Interviewer: What is the target?

Designer: It is a Rap1a immunity protein domain-containing protein from Hyphomicrobiales, and the sequence may cover just one domain. The site is mostly helical, with some adjoining loop, and mixes charged and nonpolar side chains.

Interviewer: The target sequence is: MCAVAPALIGMLASAPAQGRLDDTSDKRSGHGLVRACEAEQAAAASWCAAYLMGIADTLTAFGEGGHKGGLCGAAYQIEDLGETFLTWMRKHPQFLDLDMLAGASLALRERWPCR

The starting binder is an antibody Fv, with these VH and VL chains: VH: QVQLVQSGAEVKKPGSSVKVSCKASGGIDDVLRISWVRQAPGQGLEWMGWIYLFSGYTNYAQKFQGRVIITADESSNTAYMELNSLKSEDTAVYYCAKGQNSDRGGGYLRGNKGLDIWGQGTMVTVSS VL: DIVLTQTPLSLPVSLGDQASISCRSSQSVLSSDGNTYFHWYLQKPGQSPKLLIYKVSNLASGVPDRFSGSGSGTDFTLKISRVEAEDLGVYFCSQTTAGYISTFGAGTKLELK

This is the structural model for those sequences.
Amino acid sequence: MCAVAPALIGMLASAPAQGRLDDTSDKRSGHGLVRACEAEQAAAASWCAAYLMGIADTLTAFGEGGHKGGLCGAAYQIEDLGETFLTWMRKHPQFLDLDMLAGASLALRERWPCR
Amino acid sequence: QVQLVQSGAEVKKPGSSVKVSCKASGGIDDVLRISWVRQAPGQGLEWMGWIYLFSGYTNYAQKFQGRVIITADESSNTAYMELNSLKSEDTAVYYCAKGQNSDRGGGYLRGNKGLDIWGQGTMVTVSS
Amino acid sequence: DIVLTQTPLSLPVSLGDQASISCRSSQSVLSSDGNTYFHWYLQKPGQSPKLLIYKVSNLASGVPDRFSGSGSGTDFTLKISRVEAEDLGVYFCSQTTAGYISTFGAGTKLELK
């Protein structure tokens, strides 16, 4: 349990996207998630919050189970997830071309780290 | 405090294009989105569009769709508004503006407090 | 597009008067999130617009409490309890919908009699 979860999260930072969407690879990239989060900032319907909540829920469960690769002490409103991700990506633009999970997971883990 | 500083006044002929710049400076706050609003002499305010500086994501008012191009250089915190196929009725002061967002949820609509920082305006005169 | 109709277009006053400016929208400006993104701006002669009131009734920073905003649905009102010289200028109502699409009223000029 413990060893699998941290290794899986680390592996996904570099893995190609496995999406079944009928769009270009940009929708699975950091570019795609940035656009989805900005659309929600503008109050257009999108998928940023749903995606980030799924990641946050999963990582919170790992952190509560004692894994340092999870989230700890997380308390947020939905918009905080999108803002955390976008703020992080502006400082790490090299993640724009990677799978969106890479930037998403690192942004949330940096904001709510486990010690 | 963020300031928005615009490029200088321009005189243009009908059928030409104009490109106005808007540089954000002087503050420590992130500048997320720049909006463009124009005002014809003696008239009201008219929203043209906006841009997210980080991604270049834009939205345009329907009236200007196809004639306006808003771009950004995120590294210099500068937005640009280009209006093509100018007509005499495009004579106006062109403003850039931004909203001040709440401490949390920065860029989101529910945290938006309207357009509270405005550039000084750029007069564009279209005459033959 | 949502059309905002301001009345009156010109409001002559004496200093110390109460002033009231109305703005009516062509349809409800209540957002699906339960908020109303309806704002008031003042443009003094030769200046850029300044935000006065955001989200119907909230005073912007530095705006004196003689200004107030109210309304819901399609009808909104700005009031000045006692007009001072620095209040003269053109007042604009504004609304913002999803997509950060904004529209403005035509303006009300508050001027001395």

How should we read the results?

Designer: All structures and binding outcomes here come from calculation, not experiment. Numbering runs sequentially along each chain, without an antibody scheme. Residues marked VH or VL are the binder's, and the rest are the target's. Each variant is built on the best design so far, the incumbent, and compared with it.

Interviewer: What does VH p.Ser55Asn do?

Designer: It is predicted to bind far worse, so the starting design stays. VH Ser55, in CDR-H2, hydrogen-bonds to Glu38. With asparagine, the antibody cannot be placed reliably, so there are no new contacts to read. The longer amide may not fit where a small hydroxyl does.

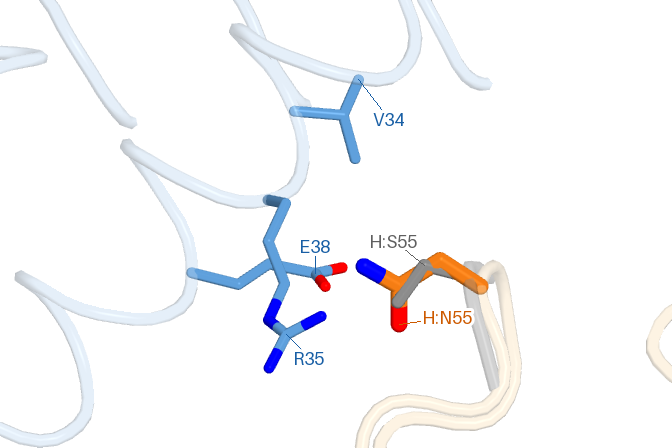
VH p.Ser55Asn is laid onto the earlier pose near Val34, Arg35 and Glu38, with the old side chain gray, the new one orange and target residues blue. Dashes in these pictures mark polar contacts in a single prediction; the discussion ignores those that don't recur across predictions.

Interviewer: And VH p.Ile28Thr, in CDR-H1?

Designer: That scores above the starting design and becomes the incumbent. Neither side chain holds a steady contact with the target here, and elsewhere VH Arg110 stops resting against Glu79. Threonine is smaller and more polar, which might suit an exposed position, but the contacts do not explain the gain.

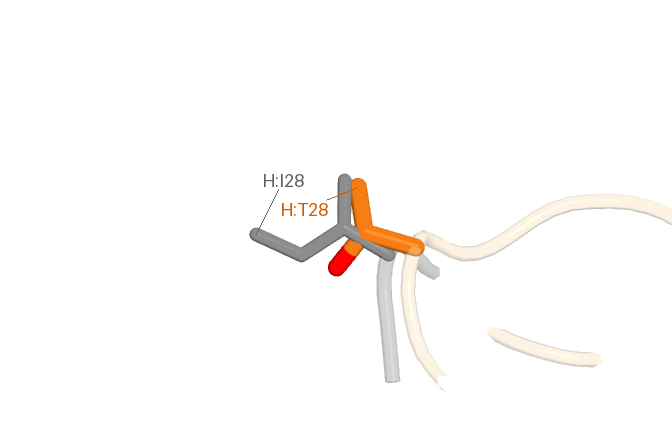
VH p.Ile28Thr is shown with no target residue near enough to draw.

Interviewer: What about VH p.Phe54Leu?

Designer: It is predicted to bind far better and is carried forward. In CDR-H2, both residues lie against Val34, Met89, Leu96 and Arg90, a largely nonpolar patch, but the pose shifts. The backbone of VH Val31 gains a hydrogen bond to Arg90, and VH Leu32 reaches Leu86 and Thr87. VH Asp30 loses its salt bridge to Arg90, and VH Leu109 lets go of Gln41 and Ala43. I infer that the compact, branched leucine fits the patch better than a flat ring, letting CDR-H1 settle against the neighboring helix.

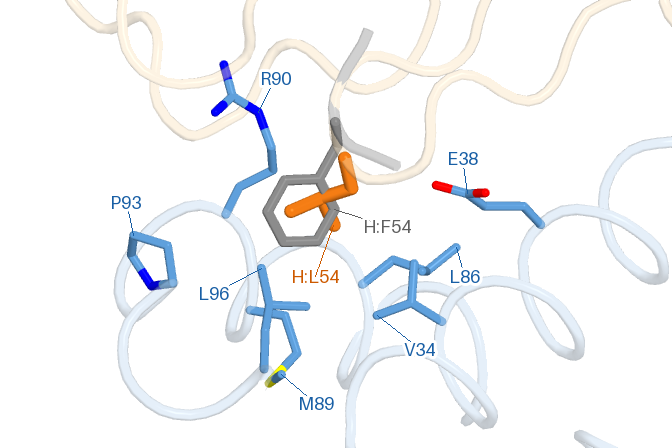
VH p.Phe54Leu is shown with Val34, Glu38, Leu86, Met89, Arg90, Pro93 and Leu96.

Interviewer: How do VH p.Asp29Ser, p.Gln100Pro and p.Gly105Ser fare together?

Designer: The combination is computed to be favorable, and all three join the incumbent. VH Ser29 touches Lys91, as the aspartate does. VH positions 100 and 105, in CDR-H3, have no steady target contact before or after. Adding proline and removing glycine can both stiffen a loop, but the contacts offer no explanation, and no single change can take the credit.

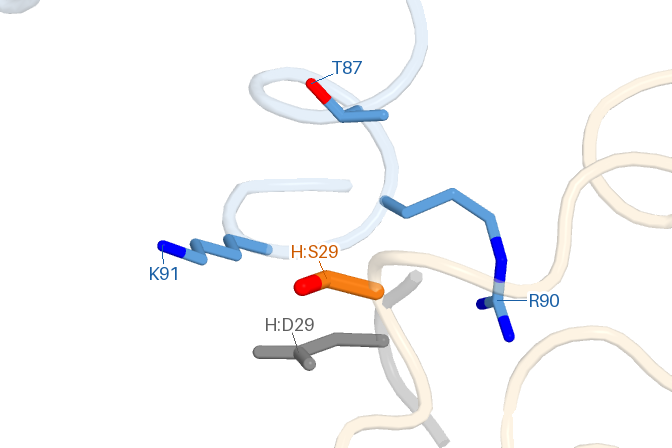
VH p.Asp29Ser is shown with Thr87, Arg90 and Lys91.

Interviewer: What happens with VH p.Tyr57Arg, VH p.Ser102Lys and VL p.Ala98Ile?

Designer: That variant scores far below the incumbent and is dropped. Before, VH Tyr57 lies across Arg35, Glu38 and Ala39, VH Ser102 hydrogen-bonds to Glu83 through both backbone and side chain, and VL Ala98 grazes Gln41, Ala42 and Ala43. Afterward the antibody sits differently. VH Arg57 meets Gln41 and forms a salt bridge with Glu83, VH Lys102 rests on Ala75, and VL Ile98 just brushes Glu79. The new salt bridge apparently cannot make up for the lost arrangement, though the blame cannot be divided among the changes.

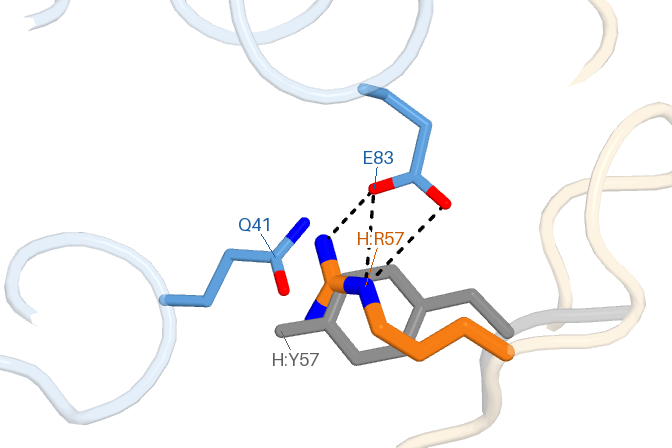
VH p.Tyr57Arg is shown near Gln41 and Glu83, with the old binder laid onto the new pose.

Interviewer: And VH p.Leu54Phe on this newer background?

Designer: Restoring the ring is predicted to bind far worse, so leucine stays. By now VH Leu54 touches Leu86 along with Val34, Met89, Arg90 and Leu96. Phenylalanine trades Leu86 for Pro93. Its neighbors suffer too: VH Leu53 leaves Arg90, and the backbone of VH Ser55 loses a hydrogen bond to Arg35. The ring seems to cover the patch at the expense of the surrounding loop's fit.

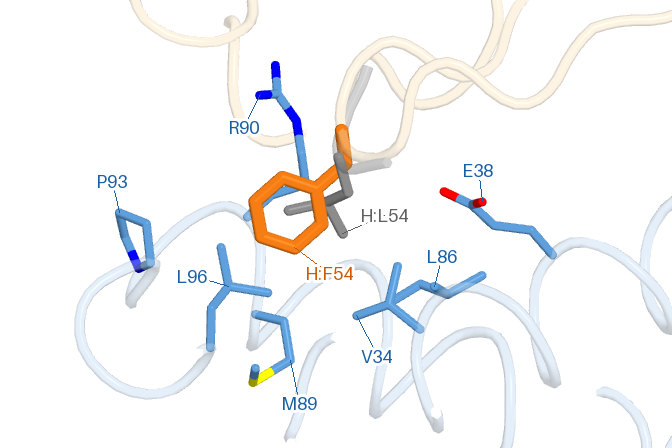
VH p.Leu54Phe is shown with Val34, Glu38, Leu86, Met89, Arg90, Pro93 and Leu96.

Interviewer: What does VH p.Leu54Met give?

Designer: It is computed to be strongly unfavorable and is not kept. The antibody adopts another pose, in which methionine touches only Thr87 and has left the patch that leucine fills. Methionine is nonpolar and similar in size, but unbranched and more flexible, which suggests that shape matters here as well as hydrophobicity.

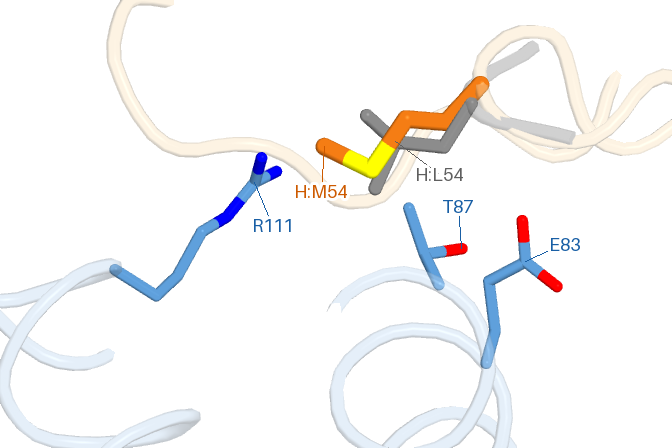
VH p.Leu54Met is shown near Glu83, Thr87 and Arg111, with the old binder laid onto the new pose.

Interviewer: How about VH p.Ser29Glu, p.Val31Glu and p.Arg33Leu?

Designer: Together they score far below the incumbent, which stands. In the incumbent's CDR-H1, VH Ser29 touches Lys91, the VH Val31 backbone bonds to Arg90, and VH Arg33 hydrogen-bonds to Gln41. The variant yields no trustworthy placement. Glutamates might look suited to Arg90 and Lys91, but the loop becomes much more negative, and leucine cannot supply the arginine's hydrogen bond. Any of the changes could be responsible.

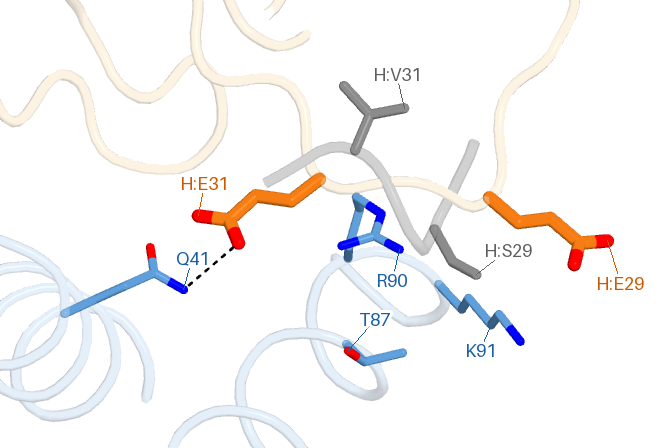
VH p.Ser29Glu and p.Val31Glu are shown with Gln41, Thr87, Arg90 and Lys91.

Interviewer: What is the effect of VH p.Tyr52Trp?

Designer: Tryptophan is predicted to bind far worse, and tyrosine remains. VH Tyr52, in CDR-H2, leans on Glu38 and Gln41 and hydrogen-bonds to Gln41. With tryptophan the binding geometry is too uncertain to interpret. Presumably a broader ring system without the hydroxyl cannot reproduce that fit.

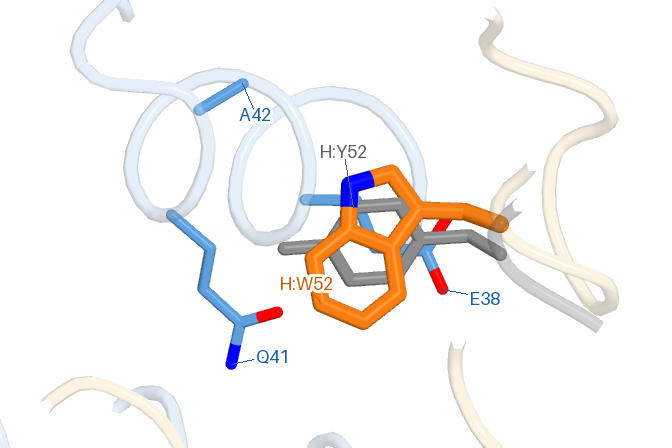
VH p.Tyr52Trp is shown with Glu38, Gln41 and Ala42.

Interviewer: And VH p.Leu32His?

Designer: The change is computed to be highly unfavorable, so it is set aside. VH Leu32, in CDR-H1, nestles against Leu86, Thr87 and Arg90. Histidine keeps only Arg90, adding a hydrogen bond to it, and the pose shifts. The backbones of VH Thr28 and VH Val31 lose their bonds to Arg90, and VH Ser29 leaves Lys91. The leucine's nonpolar contact probably holds the whole loop in position.

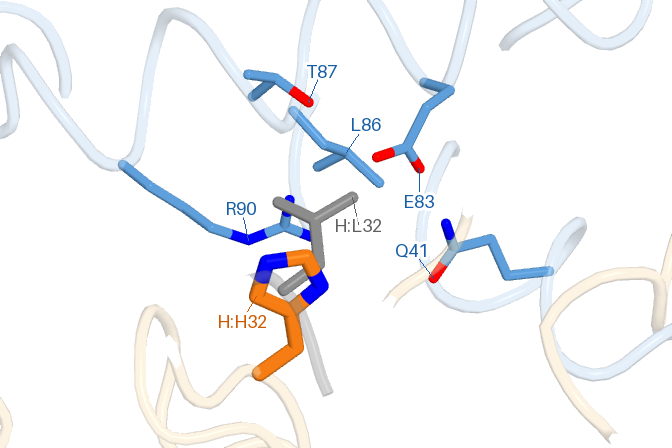
VH p.Leu32His is shown with Gln41, Glu83, Leu86, Thr87 and Arg90.

Interviewer: What about VH p.Arg104His, in CDR-H3?

Designer: It scores about level with the incumbent, which keeps its place. VH Arg104 hydrogen-bonds to the backbone of Ala75 but also sits near the like-charged Arg111. Histidine has no steady contact with the target. Losing the bond and relieving the repulsion may cancel out, or the position may simply contribute little.

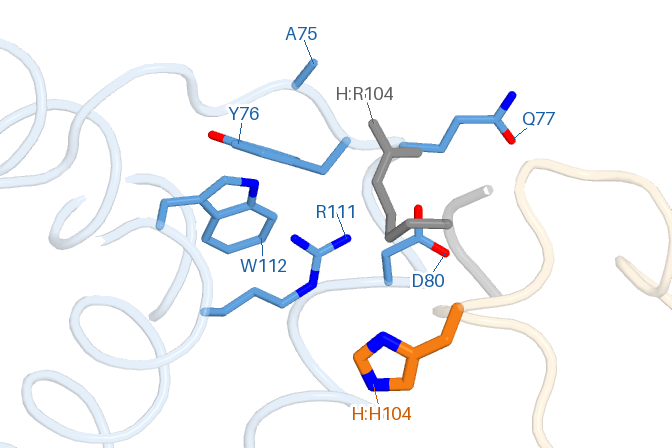
VH p.Arg104His is shown with Ala75, Tyr76, Gln77, Asp80, Arg111 and Trp112.

Interviewer: How does VH p.Leu32Asn do?

Designer: It is predicted to bind far worse and is discarded. Asparagine touches Arg90 but gives up the leucine's contacts with Leu86 and Thr87. The backbone bonds from VH Thr28 and VH Val31 to Arg90 disappear again, and VH Leu53 also loses Arg90. Two differently shaped polar residues now show similar losses, which supports a need for a nonpolar side chain here.

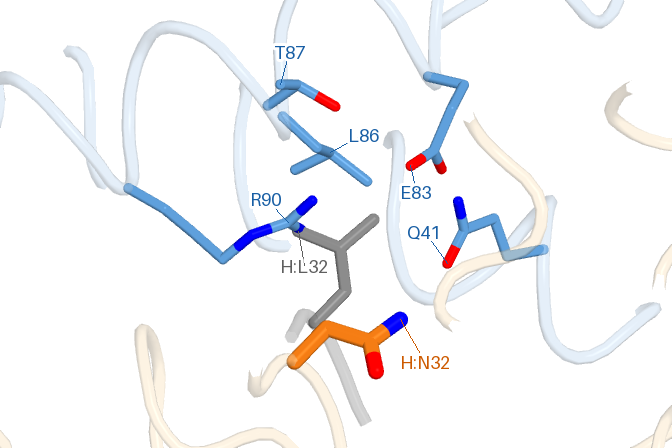
VH p.Leu32Asn is shown with Gln41, Glu83, Leu86, Thr87 and Arg90.

Interviewer: And VH p.Leu54Gly?

Designer: Glycine scores far below the incumbent's leucine, which is retained. With no side chain to fill the nonpolar patch, the antibody takes a different pose, and VH Gly54 only skims Glu83 and Thr87. So the advantage of leucine over phenylalanine is unlikely to be just smallness. The patch seems to need filling, and with a particular shape.

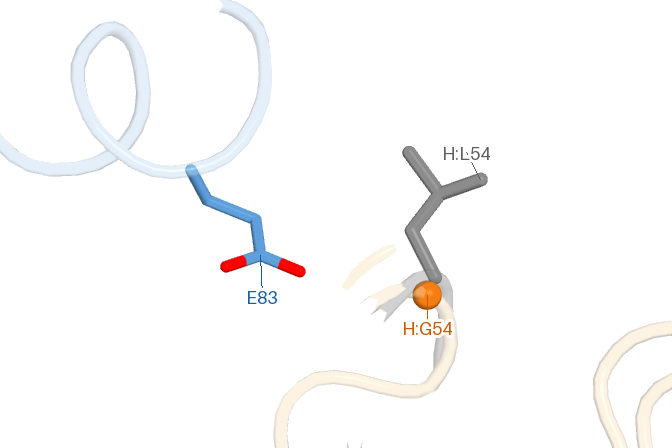
VH p.Leu54Gly is shown near Glu83, with the old binder laid onto the new pose.

Interviewer: What does VH p.Tyr52Asn do?

Designer: It is computed to be very unfavorable, and the incumbent holds. No dependable pose emerges. Asparagine can form hydrogen bonds, but it lacks the reach and flat face that VH Tyr52 offers to Glu38 and Gln41. Taken with the tryptophan result, that suggests tyrosine's combination of ring size and hydroxyl is what suits this spot.

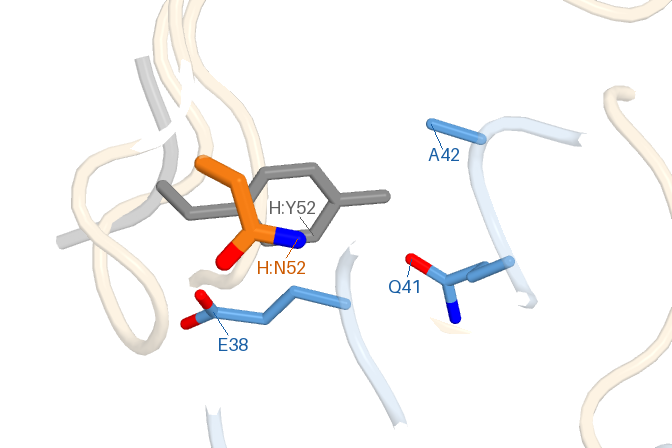
VH p.Tyr52Asn is laid onto the earlier pose near Glu38, Gln41 and Ala42.

Interviewer: Which design comes out best overall?

Designer: The one carrying VH p.Ile28Thr, p.Asp29Ser, p.Phe54Leu, p.Gln100Pro and p.Gly105Ser, with VL unchanged. It is predicted to bind far better than the start, and its interface is modelled with confidence.

Its sequence is: VH: QVQLVQSGAEVKKPGSSVKVSCKASGGTSDVLRISWVRQAPGQGLEWMGWIYLLSGYTNYAQKFQGRVIITADESSNTAYMELNSLKSEDTAVYYCAKGPNSDRSGGYLRGNKGLDIWGQGTMVTVSS VL: DIVLTQTPLSLPVSLGDQASISCRSSQSVLSSDGNTYFHWYLQKPGQSPKLLIYKVSNLASGVPDRFSGSGSGTDFTLKISRVEAEDLGVYFCSQTTAGYISTFGAGTKLELK

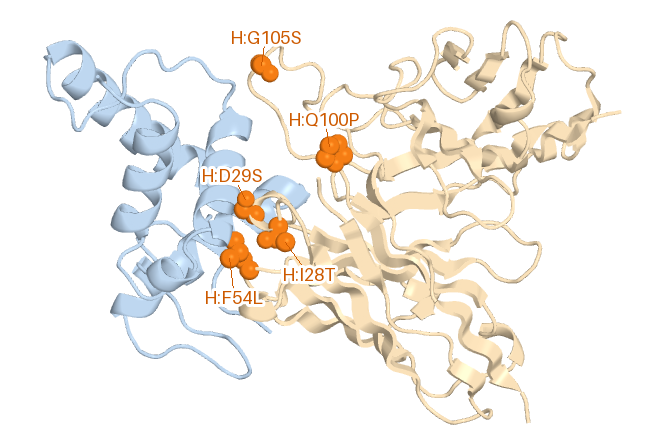
The whole final complex shows the target in pale blue and the binder in pale orange, with side chains that differ from the start as orange spheres.

Interviewer: So what does this target want from a binder?

Designer: The predictions favor leucine at VH 54, filling the patch of Val34, Leu86, Met89, Arg90 and Leu96, and a nonpolar leucine at VH 32 against Leu86 and Thr87. Arg90 is a hub, engaged by both leucines, the CDR-H1 backbone, and framework residues VH Glu74 and VH Asn77. Along Arg35 to Gln41, they favor tyrosine at VH 52 and a small serine at VH 55.

Other modelled contacts are not tested singly: VH Tyr57 on that same helix, VH Arg33 at Gln41, VH Trp50 and VL Tyr100 at Ala42, VH Ser102 at Glu83, and VH Arg110 pairing with Glu79 and Asp80. VH 104 tolerates either arginine or histidine.

The predictions argue against phenylalanine, methionine or glycine at VH 54, polar residues at VH 32, tryptophan or asparagine at VH 52, and asparagine at VH 55. They also warn against accepting a new hydrogen bond or salt bridge at the cost of the close fit around it.